The target was an SCP-like protein from Strongyloidea.

Target sequence: MDPPVGPLDFKYNCELELKARDHSRKCVPTASDPATRPNTEENIYVVAKSDVPNRVAAIELGVKAWWKKVRKDKPIGPALIFRDHHQSQPIRKFTKMAWATTSEIGCAVRDCGSNYVVVCHYSPGGNIVGQQIYRPGAPCGSCPANAQCNRQEGLCVLP

Starting minibinder: MSKEAIVIRVLVMAFRFMLEYGLDFDKFSDKAFSEFLKELIEDYNEDDFPENFVKLMEKFIEKFQ

This is the structural model for those sequences.
């Protein structure tokens, strides 16, 4: 199956939120049991309440932190294939978010006393060993800095 | 939809949109992005989503081209 270019329309799912909330109530930085969340990936972020003004700021920091994992020392490779060794690396947090066929998200933020714990769930779950994260060489997916995607022509365009 | 849910949807879509444009998120200051995120959230309307979101994203990206 050819992985699509990630969809622009990414929907919020309240059932995913409820499941994320169940785990957030444990107030731990560790992953939930995958068997309890079939076809669903999970990211967790912990931040001191003294470092943010509110729950929304905690969410923003968490999502940014997961996305920035794409800049780790061992890049994915030009084919964008999720490999077995990526499963334990920080980049796995980015790939859960960027997975082309993943289309829904739900998150919870738990007040855990001194910390907020942010849990997000993503469905359909990505990070499948041997599959592409998103399509390599897609026009918009590989544009250099300062280029825009011309969606009609499928080309990156410099200003 | 709750404010938290709107923020999550908008933020993740902004990141995925930038990925489709081949843009490195780190080229924007945290301040500029946070101010833009406020605009996206304030302008959020389910009835014109994602069309209005796309227009705002393209405008934002042009500032940093």
């Amino acid at each position: 199956m050819d992985p699509p270019v990630g969809p622009l329309d990414f929907k919020y799912n309240c059932e995913l939120e409820l499941k994320a909330r169940d785990h957030s109530r444990k107030c731990v930085p560790t992953a939930s049991d995958p068997a309890t969340r079939p076809n669903t990936e999970e990211n967790i972020y912990v931040v001191a309440k003294s470092d943010v003004p509110n729950r929304v700021a905690a969410i923003e920091l968490g999502v940014k932190a997961w996305w920035k994992k794409v800049r780790k020392d061992k890049p994915i490779g030009p084919a964008l294939i999720f490999r077995d060794h990526h499963q334990s690396q920080p980049i796995r947090k980015f790939t859960k978010m960027a997975w082309a066929t993943t289309s829904e998200i739900g998150c919870a933020v738990r007040d855990c006393g001194s910390n907020y714990v942010v849990v997000c769930h993503y469905s359909p779950g990505g990070n499948i060993v041997g599959q592409q994260i998103y399509r390599p060489g897609a026009p918009c997916g590989s544009c250099p800095a300062n280029a825009q995607c011309n969606r009609q022509e499928g080309l990156c365009v410099l200003p | 939809m709750s404010k938290e849910a709107i923020v999550i949807r908008v933020l993740v879509m902004a990141f995925r949109f930038m990925l489709e444009y081949g843009l490195d998120f780190d080229k924007f200051s945290d301040k500029a992005f946070s101010e833009f995120l406020k605009e996206l959230i304030e302008d959020y309307n389910e009835d014109d989503f994602p069309e209005n979101f796309v227009k705002l994203m393209e405008k934002f990206i042009e500032k940093f081209q």

Nothing was measured in a lab: all structures and outcomes here are computed predictions.

## Variant 1: A5L/P50L

Ala5, in the binder's first helix, lay against the target's Tyr12, while Pro50 in the third helix had no steady contact. The variant ranked far worse than the starting design, which remained the parent sequence. Leu5 still met Tyr12 and Leu50 reached the target's Leu8, but the binder's Leu19 and Glu20 lost contacts. Leucine may have been too bulky at position 5, or removing proline may have altered the fold.

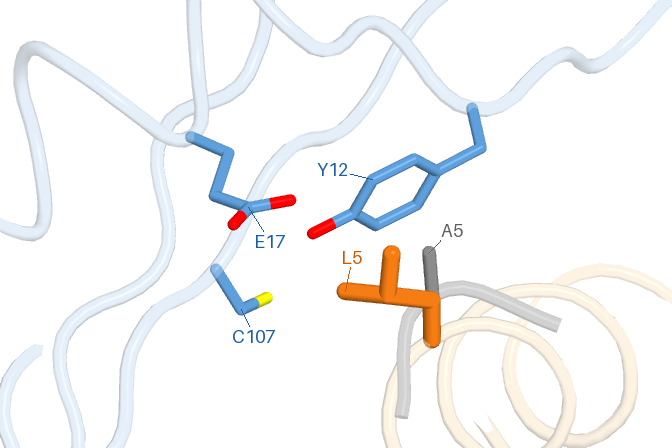
A5L beside the target's Tyr12, Glu17 and Cys107, with the old side chain gray, the new one orange and target residues blue. In every panel, a dashed line is a polar contact in that particular model; the discussion ignores those that don't recur across predictions.

## Variant 2: A5E/F15I

Besides Ala5, these swaps replaced first-helix Phe15, which covered Val63, Lys64 and Trp67 on a target helix. The pair was predicted to impair binding and was dropped. The binder shifted, Ile15 kept only Trp67, and Glu5 sat near the target's Glu17. Both charge repulsion and the loss of a broad aromatic face could have contributed.

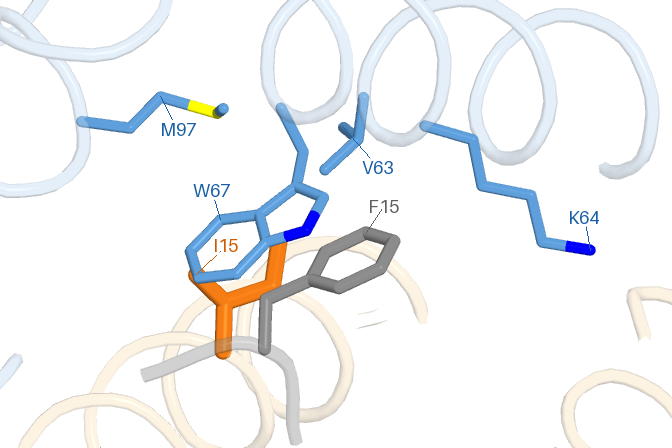
F15I with the target's Val63, Lys64 and Trp67.

## Variant 3: K27R/E62G

Neither the binder's loop residue Lys27 nor its third-helix Glu62 had a steady partner on the target. The ranking was essentially unchanged, and the parent sequence stayed. Arg27 reached the target's Leu158 and Gly62 remained out of contact, suggesting that both swaps were peripheral.

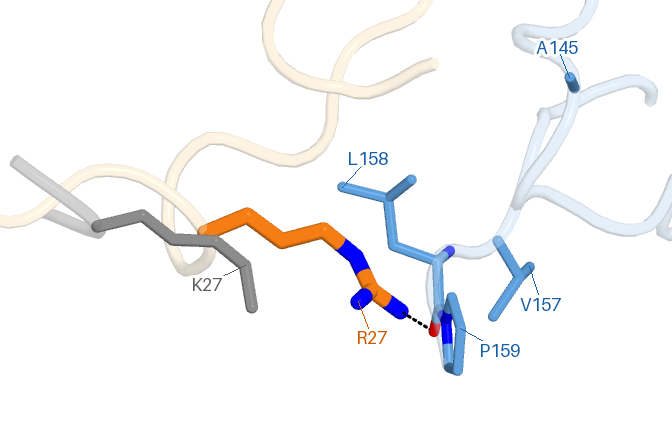
K27R near the target's Val157, Leu158 and Pro159.

## Variant 4: L11V/F17L/E20Q

All three swaps fell in the first helix. Leu11 had touched the target's Glu60 and Val63, Phe17 its Leu8, and Glu20 its Val5. This variant ranked worse and was set aside. In a shifted pose, Val11 held only Val63, Leu17 moved to the target's Pro7, and Gln20 met its Gly6 and Pro7. Shortening two hydrophobic side chains may have loosened the fit.

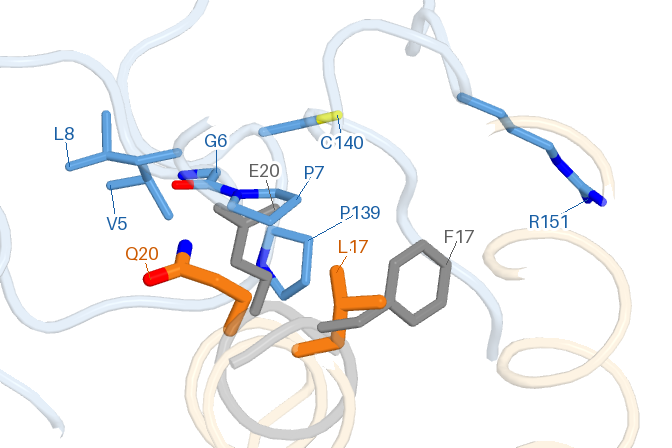
E20Q and F17L along the target's Val5, Gly6, Pro7 and Leu8.

## Variant 5: F15Y/E20A/S34N

The binder's Phe15 rested on the target's Val63, Lys64 and Trp67, and Glu20 on its Val5. Ser34, in the second helix, only grazed the target's Lys64. Together the swaps were predicted to improve binding, and this became the parent sequence.

Tyr15 and Ala20 kept the old partners, while Asn34 hydrogen-bonded to Lys64. The binder's Asp30 gained a salt bridge to the target's Lys68, although Asp24 lost one to its Arg71. Better polar pairing with these lysines may have helped, but no swap was tested alone.

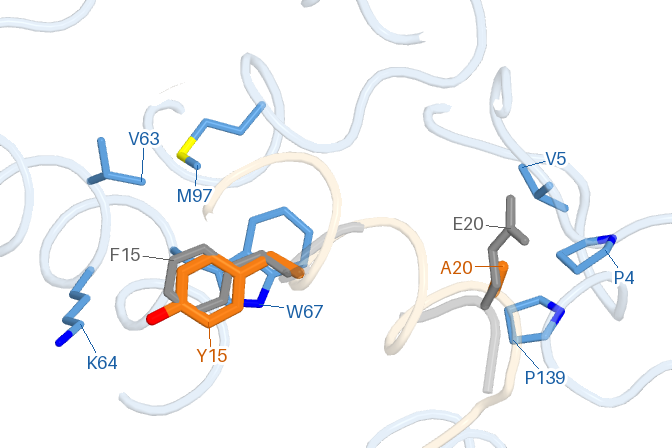
F15Y and E20A with the target's Val5, Val63, Lys64 and Trp67.

## Variant 6: D30E/I41V

In the second helix, Asp30 formed the salt bridge to the target's Lys68, and Ile41 made no lasting contact. Predicted binding stayed about level, so neither swap was kept. The pose shifted, with Glu30 merely brushing the target's Lys64 and Lys68 and Val41 still unengaged. The bridge was apparently dispensable.

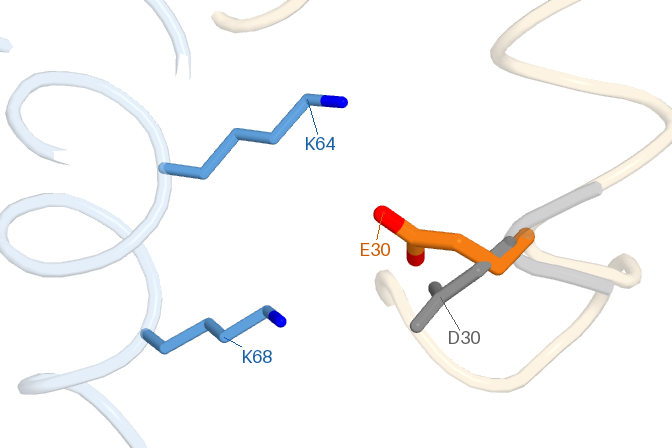
D30E beside the target's Lys64 and Lys68.

## Variant 7: R16V/G22P

From the first helix, Arg16 lay against the target's Phe10 and Trp67 and hydrogen-bonded to the backbone of its Met97, Trp99 and Thr102. The binder's loop residue Gly22 skimmed the target's Leu155. The variant was predicted to bind far worse and was discarded.

The binder shifted, leaving Val16 and Pro22 with only glancing contacts. Valine has neither arginine's reach nor its side-chain hydrogen-bond donors, which probably mattered, though proline may also have strained the loop.

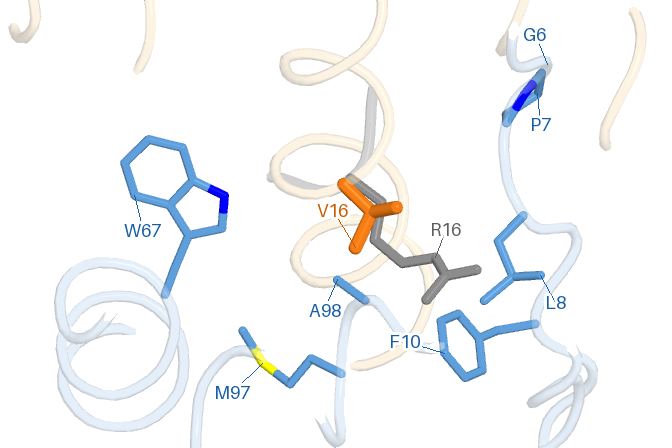
R16V among the target's Phe10, Trp67, Met97 and Ala98.

## Variant 8: M13V/N34Y

First-helix Met13 touched the target's Phe10, and second-helix Asn34 hydrogen-bonded to its Lys64. The combination ranked far worse, leaving the parent sequence in place. Val13 met the target's Leu8 and Asp9 instead of Phe10, and Tyr34 leaned on Lys64 without the hydrogen bond. Either loss could explain the drop, as could valine's poorer fit to a helix.

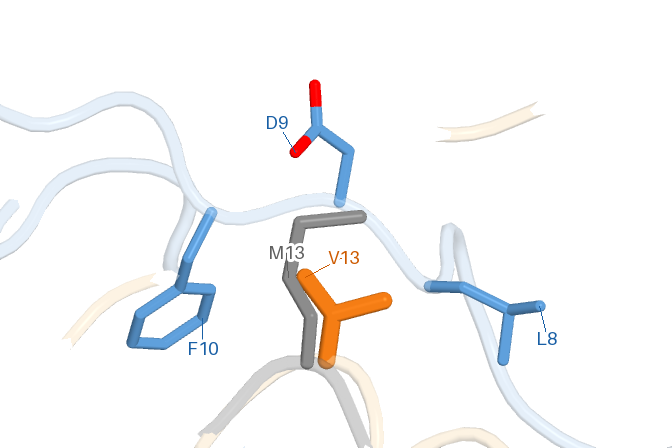
M13V beside the target's Leu8, Asp9 and Phe10.

## Variant 9: L11F/R16H/A20E

Along the first helix, Leu11 contacted the target's Glu60, Val63 and Lys64, Arg16 made its backbone hydrogen bonds, and Ala20 touched the target's Val5. These swaps were expected to hurt greatly and were not retained.

The pose shifted. Phe11 kept leucine's partners, while Glu20 hardly reached Val5. His16 still met the target's Phe10 and Trp67 but hydrogen-bonded only to its Met97, suggesting that a short ring could not replace arginine's network.

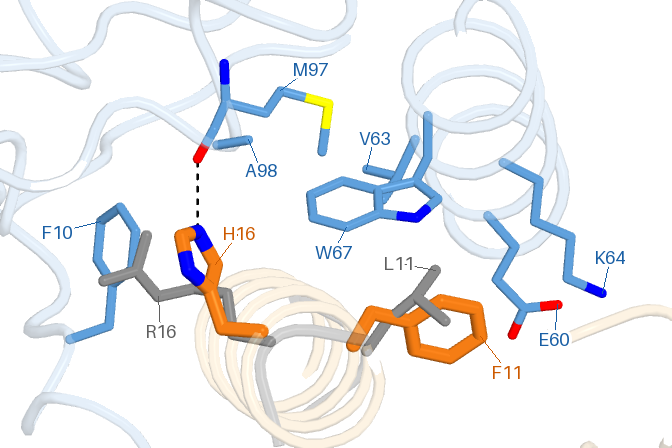
R16H and L11F with the target's Phe10, Glu60, Val63, Trp67 and Met97.

## Variant 10: E4V/Y15V/I41R

In the first helix, Glu4 lay along the target's Val56 and Ile59, and Tyr15 covered its Val63, Lys64 and Trp67. Second-helix Ile41 had no steady partner. The variant ranked far below the parent sequence and went no further.

In the shifted pose, Val4 scarcely reached its partners and Val15 retained only Trp67. A salt bridge from Arg41 to the target's Glu60 evidently did not compensate. As with isoleucine, a branched side chain at position 15 covered less of the target helix.

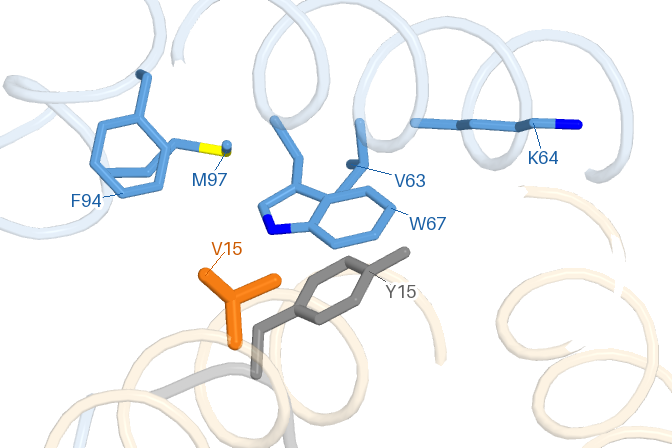
Y15V facing the target's Val63, Lys64 and Trp67.

## Variant 11: R9E/L23F/F33R

First-helix Arg9 hydrogen-bonded to the backbone of the target's Phe10. The binder's loop residue Leu23 had no regular contact, and second-helix Phe33 brushed the target's Lys64. Binding was predicted to be worse, and the swaps were dropped.

Glu9 bonded to the backbone of the target's Tyr12 instead, and Phe23 reached its Pro144 and Cys156. Arg33 brought a positive charge close to Lys64, a possible source of repulsion, and the binder's Asp30 lost its salt bridge.

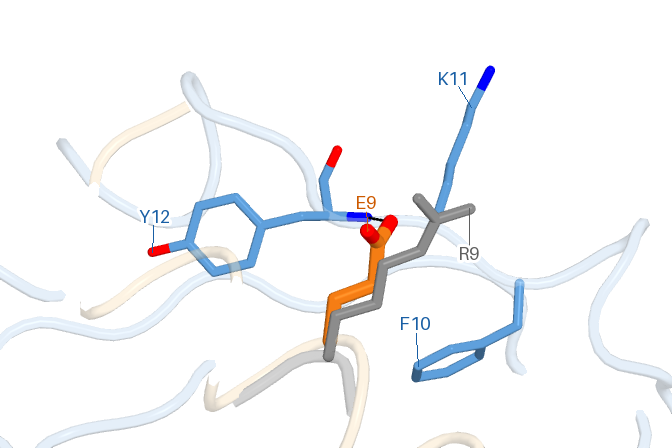
R9E beside the target's Phe10, Lys11 and Tyr12.

## Variant 12: M13A/Y15F/D47E

The binder's Met13 met the target's Phe10, Tyr15 spanned its Val63, Lys64 and Trp67, and the binder's loop residue Asp47 had no steady contact. This set ranked worse and was left behind. Phe15 kept tyrosine's partners and Glu47 stayed uninvolved, but Ala13 lost Phe10. That gap was the likeliest cause, although the missing tyrosine hydroxyl may have contributed.

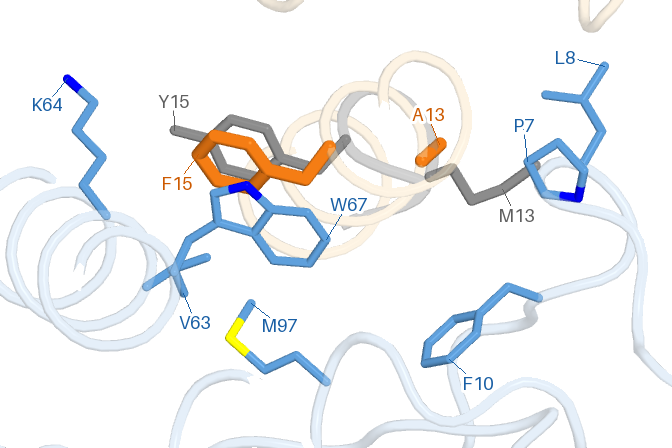
Y15F and M13A with the target's Leu8, Phe10, Val63, Lys64 and Trp67.

## Variant 13: A5L/R16H/G22V

The binder's Ala5 sat against the target's Tyr12, Arg16 bonded to the target backbone, and Gly22 lightly touched the target's Leu155. The swaps were predicted to impair binding severely, so the parent sequence stood.

The binder adopted a different pose, with His16 hydrogen-bonded to the target's Tyr122 and Leu5 and Val22 only marginally in contact. Every variant lacking Arg16 ranked far worse, pointing to an anchoring role, though each carried other swaps.

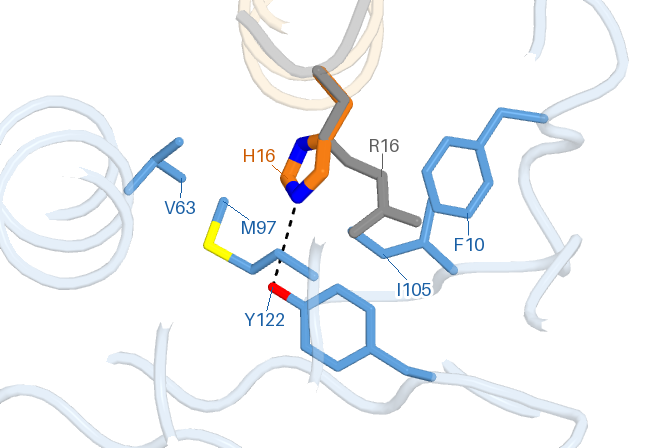
R16H with the target's Phe10, Met97, Ile105 and Tyr122, with the old binder laid onto the new pose.

## Variant 14: V7M/M13Y

These first-helix swaps replaced Val7, which touched the target's Val56, and Met13, which touched its Phe10. The variant ranked about the same and was not adopted.

The pose shifted, and Met7 added the target's Glu60. Tyr13 lay against the target's Leu8 and Phe10 and hydrogen-bonded to the backbone of Phe10 and Lys11, while the binder's Arg9 lost its bond there. Unlike valine or alanine, tyrosine still reached Phe10, perhaps explaining why it was tolerated.

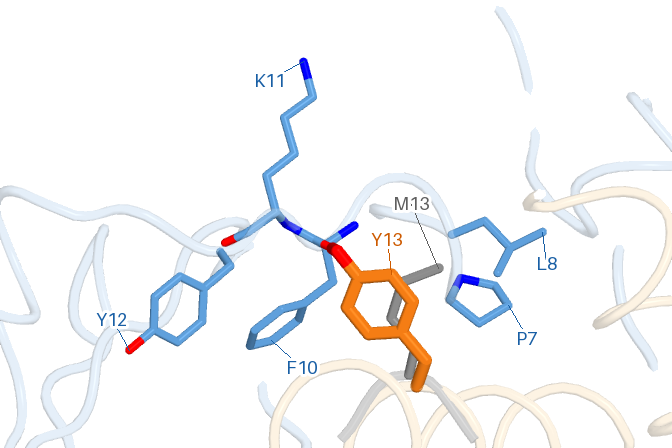
M13Y beside the target's Leu8, Phe10 and Lys11.

## Variant 15: R9H/F25L

The binder's Arg9 hydrogen-bonded to the backbone of the target's Phe10, and Phe25, in the loop after the first helix, rested on the target's Trp67. This pair ranked better and was carried forward as the parent sequence.

His9 preserved the hydrogen bond and also lay against the target's Lys11 and Tyr12. Leu25 kept Trp67 and added contact with the target's Arg71, including a backbone hydrogen bond. The binder's Met13, Phe53 and Val54 gained the target's Leu8. A closer fit at either site, or less positive charge near Lys11, may have been responsible.

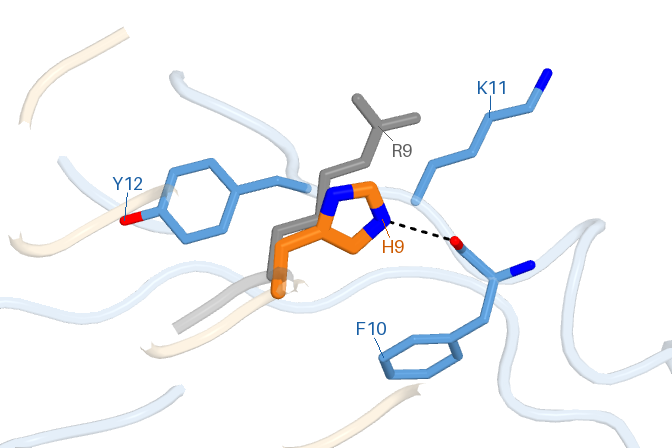
R9H against the target's Phe10, Lys11 and Tyr12.

## Variant 16: D26E/K27M

In the same binder loop, Asp26 formed a salt bridge with the target's Arg71, while Lys27 had no steady partner. The swaps were expected to hurt and were not kept. Glu26 maintained the bridge and Met27 reached the target's Leu158, but the pose shifted and the binder's Leu25 lost its hold on Arg71. That loss may have outweighed the new contacts.

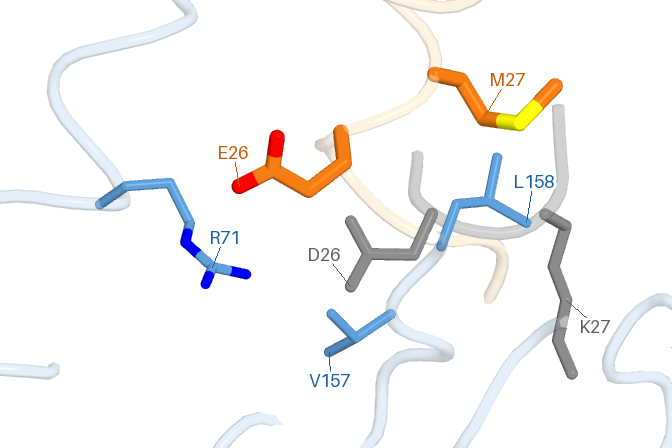
D26E and K27M with the target's Arg71, Val157 and Leu158, with the old binder laid onto the new pose.

## Variant 17: K27M/F64N

Neither the binder's Lys27 nor Phe64, at the end of its third helix, touched the target consistently. The variant was predicted to bind worse, and the parent sequence was retained. The new residues made no steady contact either, so their contacts did not explain the result. An indirect effect was possible, since the pose shifted and the binder's Leu25 lost the target's Trp67 and its hydrogen bond to Arg71.

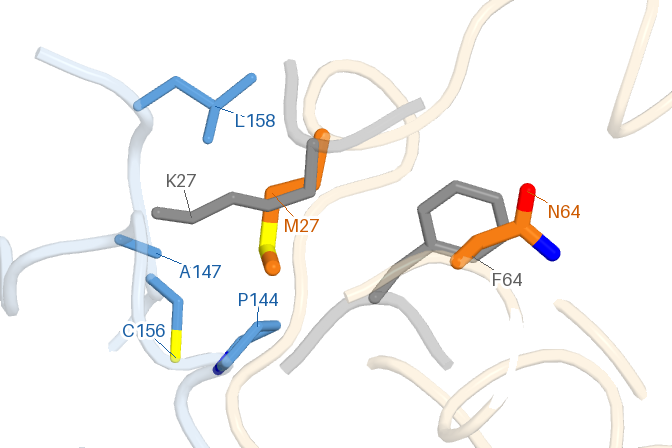
K27M and F64N with the target's Pro144, Cys156 and Leu158, with the old binder laid onto the new pose.

## Variant 18: I8A/V54A

First-helix Ile8 contacted the target's Tyr12, Ile59, Ile105 and Cys107, and third-helix Val54 its Leu8 and Glu153. The two swaps were predicted to improve binding, and both were kept.

Ala8 retained Ile59 and Cys107, Ala54 retained Leu8, and the binder's Leu11 regained the target's Lys64. Fewer contacts at the swapped sites did not explain the gain, though smaller, helix-favoring alanines may have let the binder settle more comfortably.

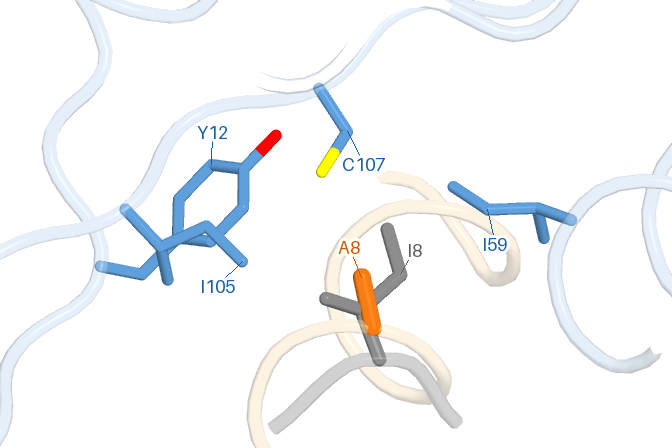
I8A among the target's Tyr12, Ile59, Ile105 and Cys107.

## The resulting design

Variant 18 was the overall best. It carried I8A/R9H/F15Y/E20A/F25L/S34N/V54A and ranked far better than the starting design, with a confidently predicted interface.

Final sequence: MSKEAIVAHVLVMAYRFMLAYGLDLDKFSDKAFNEFLKELIEDYNEDDFPENFAKLMEKFIEKFQ

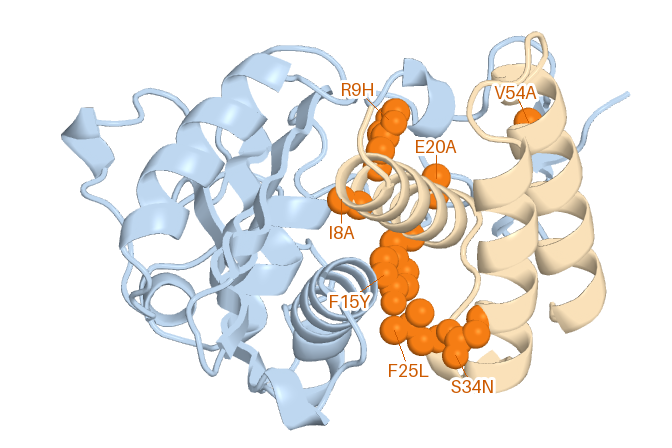
The whole final complex, with the target pale blue, the binder pale orange and side chains that differ from the start as orange spheres.

## What this target wants

Swaps always came in groups, so preferences at single positions remained inferences. The predictions favored an interface carried by the binder's first helix, with Arg16 reaching the backbone of the target's Met97, Trp99 and Thr102. They favored an aromatic ring at binder position 15 against the target's Lys64 and Trp67, leucine at 11 against its Val63, and methionine or tyrosine at 13 to reach its Phe10. The best design had alanine at 5 and 8, and histidine at 9 bonding to the Phe10 backbone.

Beyond that helix, they favored the binder's Leu25 and Asp26 at the target's Arg71, and Asn34 at its Lys64. They disfavored variants that replaced Arg16, shortened position 13, removed the ring at 15, enlarged position 5 or placed positive charge beside the target's Lys64. Extra peripheral contacts, such as those to the target's Leu158, brought no predicted gain in the variants that added them at binder position 27.